# Designing a minibinder against an IclR family regulator

A lone tyrosine, set in a helix among leucines, isoleucines and charged side chains, marks this site on an IclR family transcriptional regulator from Pseudodesulfovibrio sp. JC047.

The target sequence: MAKLSSARRVLRVLSILKGNTIHGLSNGEIAKALDESPVNISRALDVLVDEGFSTKLDSGRYALGLQVAKIGYAHINELDMAERRINELRQRTMAGALN

The starting design, a 91-residue minibinder: SNDDEPTETEKETIKLIKKLNNKLMKEKLSATLSFLSFTRAMVKNQGPDGPDVKELKKMGKKLLKKLEKKTKGNPKKKKVVKTLWKFYNEL

Modelled complex:
């Protein structure tokens, strides 16, 4: 299989999990939805689970994993840092205007 | 001091900074809600004491404490953060 096709498959599997966070999807459901072999989907899921982007539920279905939430957490912290920098610029501008 | 009144450029700069701050705060509040919604989904999947849930709750609490500090003096945003705390406490 081509390297690019395998990488695209992993990303497509990750994308389909976005709408199925509570109940998750089975390997078979993912394979059917993406028109892929169960073996190819199993390999993609293994990659996602190994990297923490998916988690296997007790039901045997797959949902989004903790790593997705960590990316969101990091993004929120980056917004906080941007806000702090902007506020520093505002304080310097306000101090000059009100000085 | 009358000599220290802001210039037209300073007024425009202050307005743009305020606009950008409001946009960043809205994005931060929205992303925090998304994070808490993900945590709620994980509670349903793992139970309230699941290992991933415990980590997510710790992270959510840190986010909310930071937001609470930054909304001091803004009643609308403070109300949103209070609603987010209510969401968090019901996890």
């Amino acid at each position: 299989m081509a390297k690019l096709s395998s990488a695209r498959r992993v990303l497509r599997v990750l994308s389909i999990l976005k709408g199925n966070t509570i109940h998750g999807l089975s390997n078979g459901e993912i394979a059917k939805a993406l028109d892929e072999s169960p073996v190819n989907i199993s390999r993609a899921l293994d990659v996602l689970v190994d990297e923490g982007f998916s988690t296997k539920l007790d039901s045997g279905r797959y949902a989004l994993g903790l790593q997705v939430a960590k990316i969101g957490y990091a993004h929120i912290n980056e917004l906080d840092m941007a806000e702090r920098r902007i506020n520093e610029l505002r304080q310097r501008t306000m101090a000059g205007a009100l000085n | 001091s009358n000599d220290d009144e802001p210039t037209e450029t300073e007024k425009e700069t202050i307005k743009l900074i305020k606009k950008l701050n409001n946009k960043l705060m809205k994005e931060k509040l929205s992303a925090t809600l998304s994070f808490l919604s993900f945590t709620r989904a994980m509670v349903k999947n793992q139970g309230p004491d699941g290992p991933d849930v415990k980590e997510l709750k710790k992270m959510g609490k840190k986010l909310l404490k930071k937001l609470e500090k930054k909304t001091k003096g803004n009643p609308k945003k403070k109300k949103v953060v209070k609603t987010l705390w209510k969401f968090y406490n019901e996890l």

All structures and binding effects here were computed, not measured, and may be mistaken.

The binder's second and third helices flanked the target's Tyr73, in a site running from the target's Ile22 loop to the acidic stretch around its Asp80 and Glu83. Each candidate was compared with the parent, the best design up to that point. Residues belong to the binder unless assigned to the target.

## Along the target's helices

The first candidate changed Asn21 to Tyr and Met59 to Asp. Per the model, binding moved neither up nor down, and the parent stayed. Loop residue 21 traded a hydrogen bond to the target's Asn87 for a bond and packing with the target's Glu83. In the third helix, Asp59 still met the target's Tyr73 but no longer packed against the target's Lys70. Gains and losses may have cancelled.

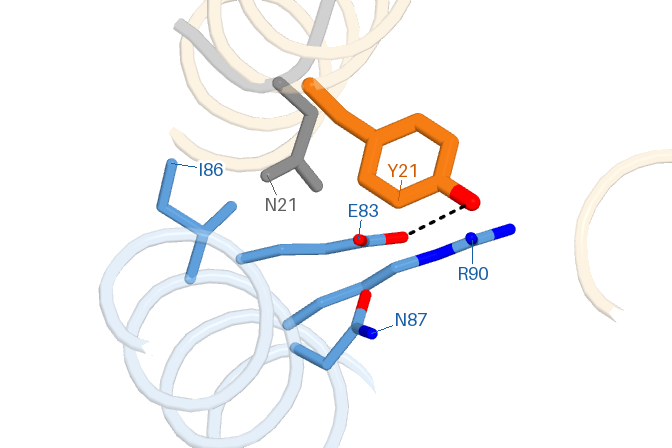
Asn21 to Tyr near the target's Glu83 and Asn87, with the old side chain gray, the new one orange and target residues blue. Here and below, any dashes link polar atoms that lie close in one sampled model; only those that persist from model to model count as bonds in the text.

In the presence of Glu27 to Gln and Phe35 to Leu, both in the second helix, predicted binding appeared diminished. Gln27 only grazed the target's Leu79, against which the glutamate had packed. Leu35 kept the phenylalanine's partners, the target's Ala69 and Tyr73, though a smaller, nonaromatic side chain may cover them less well.

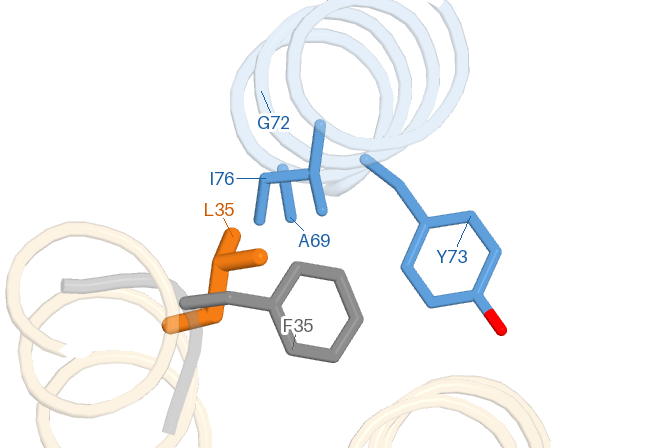
Phe35 to Leu beside the target's Ala69, Tyr73 and Ile76.

For predicted binding, pairing Phe35 to Val with Lys70 to Tyr was strongly detrimental. The model could not place this binder reliably, so its contacts were unknown. Valine might have left a gap by the target's Ala69 and Tyr73. Removing the third helix's Lys70 took a like charge away from the target's Arg84, but brought in a bulky ring.

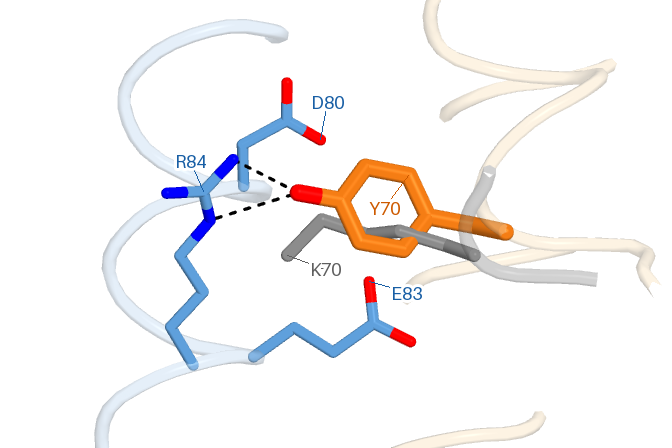
Lys70 to Tyr with the target's Asp80, Glu83 and Arg84.

## The binder's loops and helix edges

After Asp4 to His and Asn21 to Trp, modelled binding held level, and the parent was retained. Residue 4, in the N-terminal loop, lost a faint contact with the target's Leu98. Trp21, like tyrosine before it, left the target's Asn87 to bond with and lie against the target's Glu83, again without net benefit.

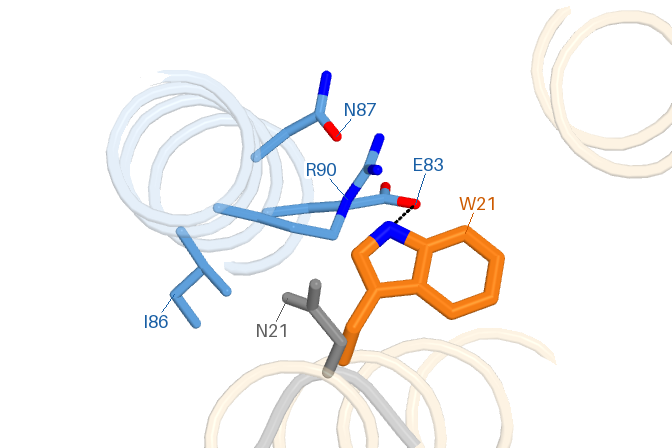
Asn21 to Trp among the target's Glu83, Ile86 and Asn87.

With Asp4 to Asn and Leu67 to Ala, predicted binding appeared enhanced, and this candidate became the parent. Asn4 brushed the target's Ile22 and His23 instead of its Leu98, while residue 67, in the third helix, had no lasting target contact in either form. Asp3 gained packing against the target's Ile22, and Leu24 against the target's Leu79. The benefit may therefore have been indirect, and neither change could be credited alone.

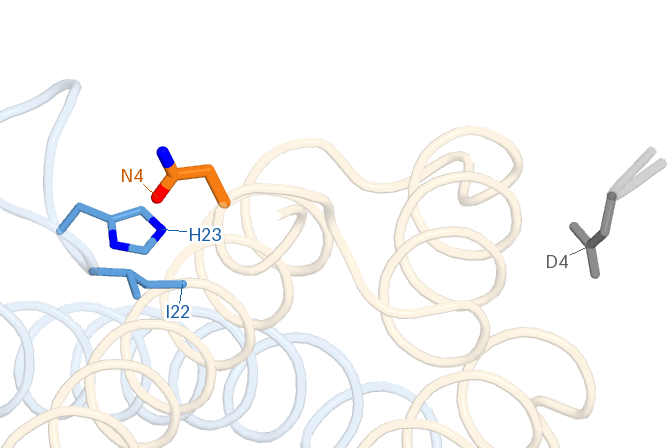
Asp4 to Asn near the target's Ile22 and His23, with the old binder laid onto the new pose.

The combination of Leu24 to Glu and Lys77 to Glu was predicted to be highly detrimental. Leu24, in the second helix, had nestled against the target's Leu79, Ala82 and Glu83, whereas glutamate only skimmed the target's Ile86. Residue 77, in the fourth helix, lost a marginal contact with the target's Glu83. Stripping away hydrophobic packing while adding negative charge near an acidic surface was a plausible cause.

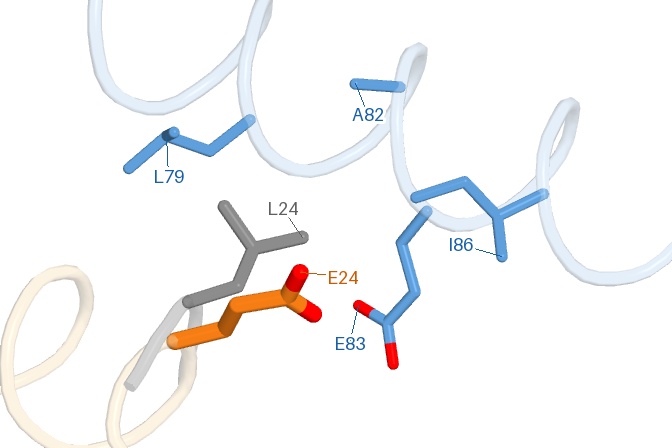
Leu24 to Glu beside the target's Leu79, Ala82, Glu83 and Ile86.

## Both ends of the second helix

Per the model, binding after Met42 to Arg and Asn45 to Ser moved upward, and both changes were carried into a new parent. Methionine had hardly reached the target's Leu64, but arginine, a long hydrogen-bond donor, bonded to that strand residue's backbone. Ser45 kept the asparagine's contact with the target's Leu57 and added the target's Ile22. Asp3 also gained a hydrogen bond to the target's His23.

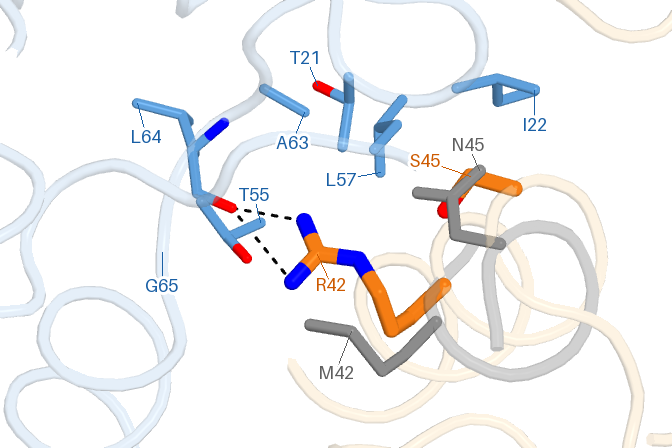
Met42 to Arg and Asn45 to Ser with the target's Ile22, Leu57 and Leu64.

In the presence of Lys28 to Gln and Phe38 to Gln, computed binding fell sharply. Lys28 had formed salt bridges with the target's Asp80 and Glu83, but neutral glutamine kept only the packing on the target's Leu79. Phe38 had spanned the target's Thr21, Leu64 and Ala69, of which Gln38 reached only the last. Asp3's hydrogen bond vanished too. Lost charge pairing, lost aromatic cover or both could account for the drop.

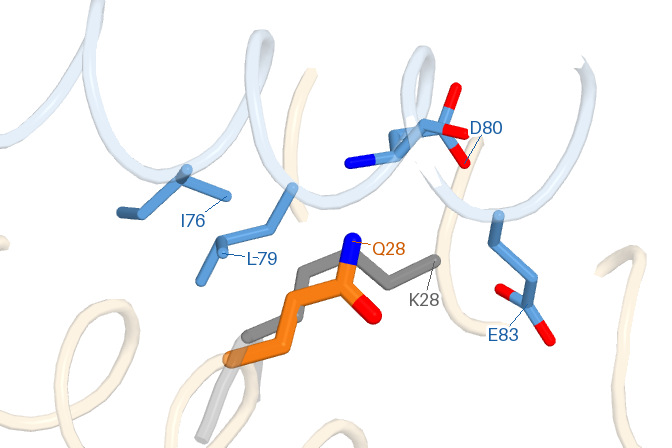
Lys28 to Gln facing the target's Leu79, Asp80 and Glu83.

## The third helix and the target's Ile22 loop

For modelled binding, Asn22 to Trp together with Leu63 to Asn was detrimental. Loop residue 22 lost its light touch on the target's Arg90. Leu63 had lain against the target's Tyr73 and Ile76, and polar asparagine, presumably a poorer match, kept only the tyrosine. Contacts gained around the target's Asn87, Arg90 and Thr93 came with the loss of Asp3's hydrogen bond and of Leu24's packing on the target's Leu79.

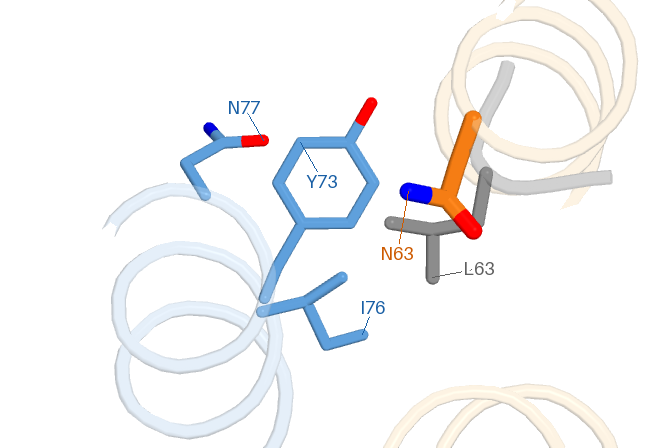
Leu63 to Asn beside the target's Tyr73 and Ile76.

After Ala41 to Gly and Lys66 to Tyr, the model moved binding downward. Ala41 had packed against the target's Thr21 and Ile22. Glycine barely met the isoleucine, and Ser45 lost it as well. Tyr66 exchanged a hydrogen bond to the target's Asn77 for packing on the target's Asp80 and Arg84 and a bond to that arginine. The missing methyl group, or glycine's tendency to loosen helices, may have outweighed these gains.

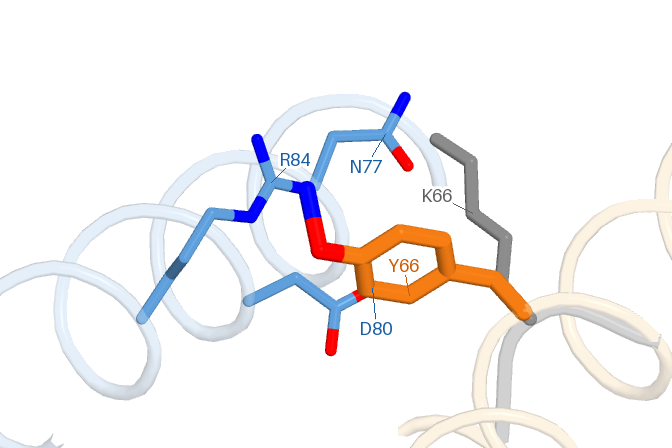
Lys66 to Tyr with the target's Asn77, Asp80 and Arg84.

With Thr32 to Phe and Ala41 to His, predicted binding appeared unaffected, so neither was kept. Residue 32, in the second helix, only grazed the target's Ile76 in both forms. His41 preserved the packing on the target's Thr21 and Ile22 and added a hydrogen bond to the threonine, suggesting room for more than alanine.

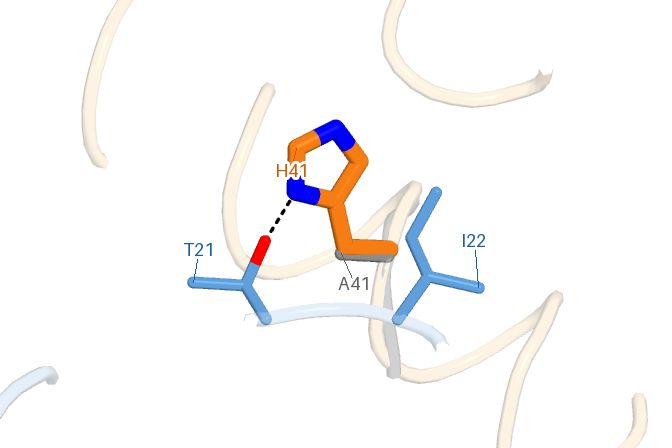
Ala41 to His against the target's Thr21 and Ile22.

Changing Ser45 to Ile and Met59 to Tyr was, by prediction, severely detrimental. Both kept their partners: the target's Ile22 and Leu57 for residue 45, and its Lys70 and Tyr73 for residue 59. Yet Asp3, Ala41 and Lys44 each lost a contact with the target's Ile22 loop. Added bulk may have nudged the binder away, though the contacts did not show which change was responsible.

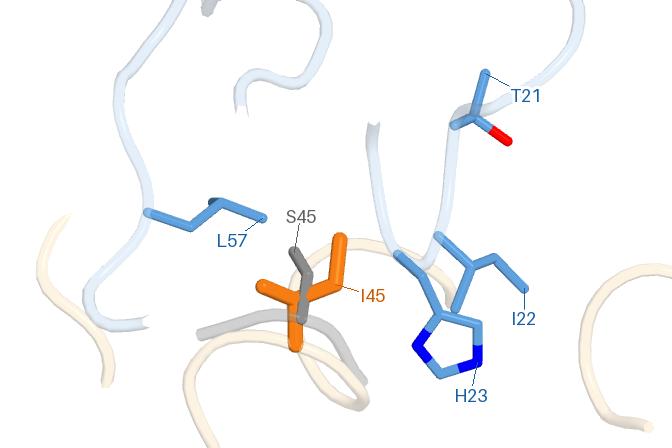
Ser45 to Ile with the target's Thr21, Ile22, His23 and Leu57.

Per the model, binding after Glu55 to Lys and Lys66 to Leu stayed level, leaving the parent in place. Lys55 turned a salt bridge with the target's Lys70 into a meeting of like charges, while packing on the target's Leu66, which Asp52 let go. The binder's Leu66 gave up the bond to the target's Asn77 and rested on the target's Asp80. Neither polar link seemed essential.

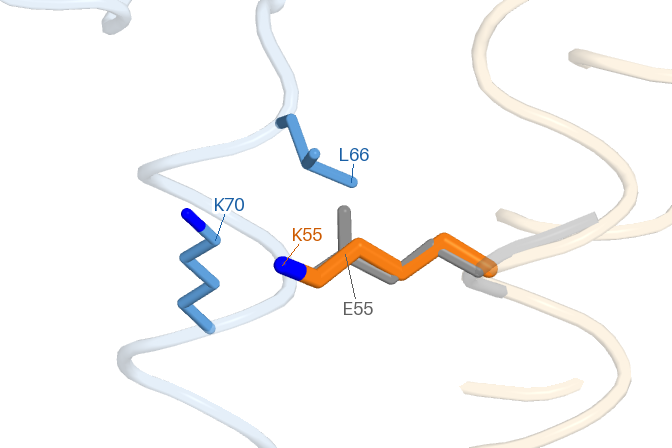
Glu55 to Lys near the target's Leu66 and Lys70.

## Around the target's Leu79 and the neighboring positions

In the presence of Leu24 to His and Glu27 to Trp, predicted binding appeared greatly diminished. His24 bonded to the backbone of the target's Leu79 and still packed on that residue and the target's Glu83, but lost the target's Ala82. Trp27 stayed on the target's Leu79 and bonded to the target's His75. The new hydrogen bonds may have been poor compensation for leucine's nonpolar fit.

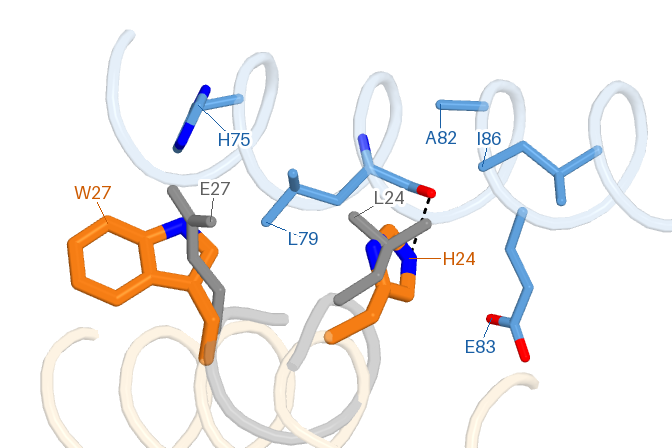
Leu24 to His and Glu27 to Trp around the target's His75, Leu79 and Ala82.

For computed binding, Glu27 to Ser combined with Arg42 to Thr was detrimental. Ser27 scarcely reached the target's Leu79. Thr42, much shorter than arginine, lost the backbone bond to the target's Leu64 and found no stable replacement. Asp3's bond to the target's His23 also disappeared.

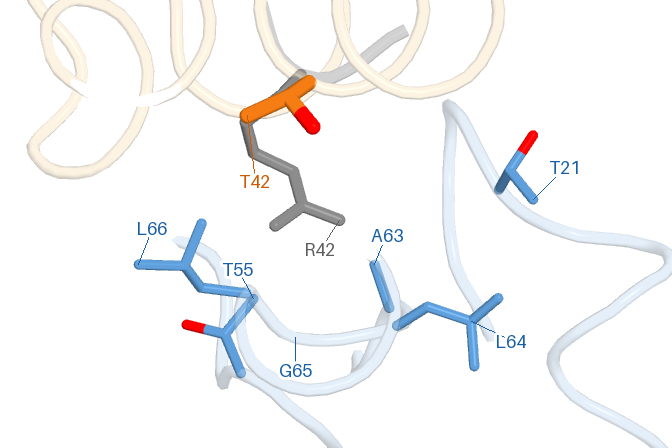
Arg42 to Thr near the target's Ala63, Leu64 and Gly65.

After Asn4 to Gln and Glu27 to Gln, modelled binding neither rose nor fell, and the parent stood. Gln4 packed on the target's Ile22, which asparagine had only brushed. Asp3 exchanged the target's His23 for contacts with the target's Gly19, Asn20 and Ile22 backbone. Gln27 again loosened from the target's Leu79. Its tolerance here hinted that Phe35 to Leu had caused the earlier decline, although the parents differed.

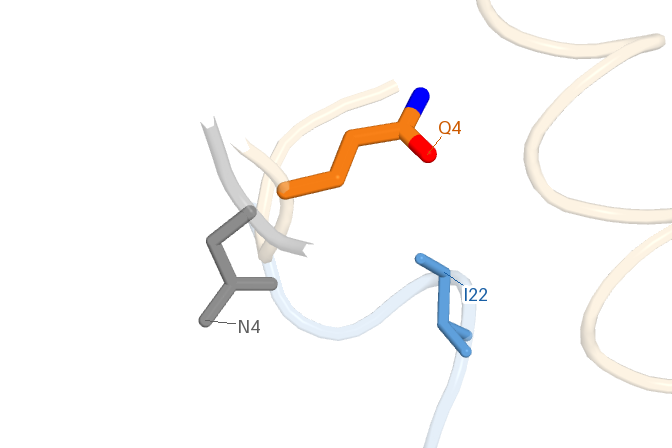
Asn4 to Gln beside the target's Ile22.

## Packing on the second and third helices

With Ala41 to Trp and Leu56 to Asp, predicted binding appeared drastically diminished. No trustworthy arrangement of the complex emerged. Tryptophan may have been too large beside the target's Thr21 and Ile22, even though histidine had fitted. Equally, aspartate put a charge where Leu56 had packed against the target's Leu66.

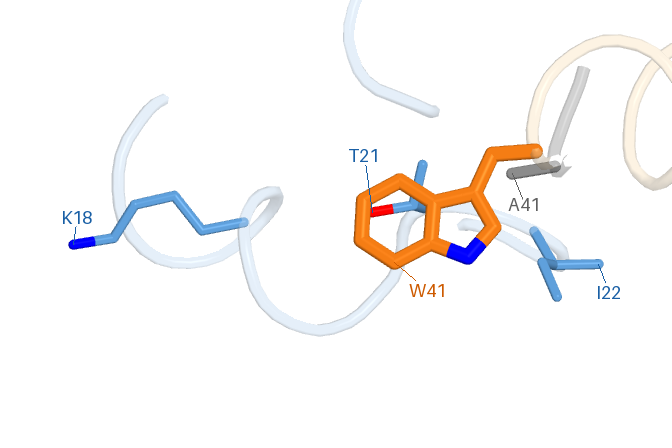
Ala41 to Trp near the target's Lys18, Thr21 and Ile22, with the variant laid onto the earlier design's pose.

For predicted binding, Glu27 to Asp with Leu63 to Val was neutral, and neither was adopted. Asp27 drew back from the target's Leu79, and Lys66 lost its bond to the target's Asn77. Unlike asparagine, Val63 held both the target's Tyr73 and Ile76, suggesting that nonpolar character mattered more here than length.

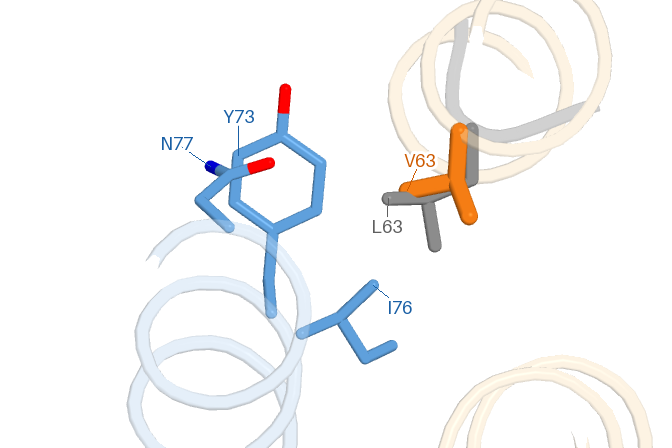
Leu63 to Val against the target's Tyr73 and Ile76.

## What this target wants

The best design carried Asp4 to Asn, Leu67 to Ala, Met42 to Arg and Asn45 to Ser. It was predicted to bind far better than the start, with a confidently modelled interface.

Its sequence: SNDNEPTETEKETIKLIKKLNNKLMKEKLSATLSFLSFTRARVKSQGPDGPDVKELKKMGKKLLKKAEKKTKGNPKKKKVVKTLWKFYNEL

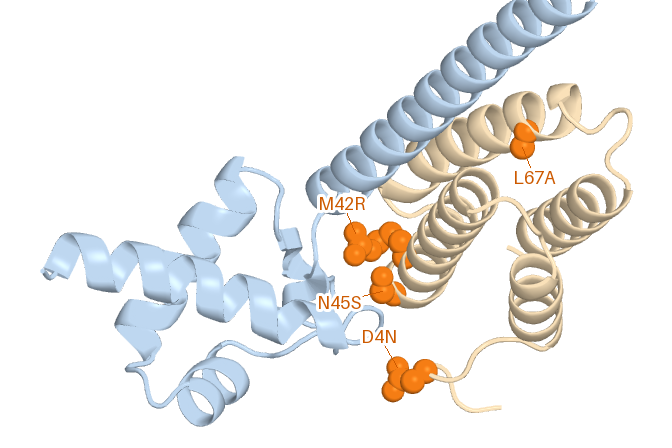
The final complex, with the target pale blue, the binder pale orange and side chains that differ from the start as orange spheres.

Because changes came in pairs, each preference remained an inference. The predictions favored a hydrophobic core: Leu24 on the target's Leu79 and Ala82, Phe35 on its Ala69 and Tyr73, Phe38 on its Thr21, Leu64 and Ala69, Leu56 on its Leu66, and leucine or valine at 63 on its Tyr73 and Ile76.

Around that core, they favored Lys28 against the target's Asp80 and Glu83, a long donor such as Arg42 for the target's Leu64 backbone, a small residue at 45, and alanine or histidine at 41. Binder positions 21, 27, 32, 55 and 66 seemed more forgiving.

The predictions argued against polar replacements in the core, smaller side chains at 35, glycine or tryptophan at 41, and added bulk at 45 or 59. Extra hydrogen bonds did not by themselves improve predicted binding, particularly where packing was lost.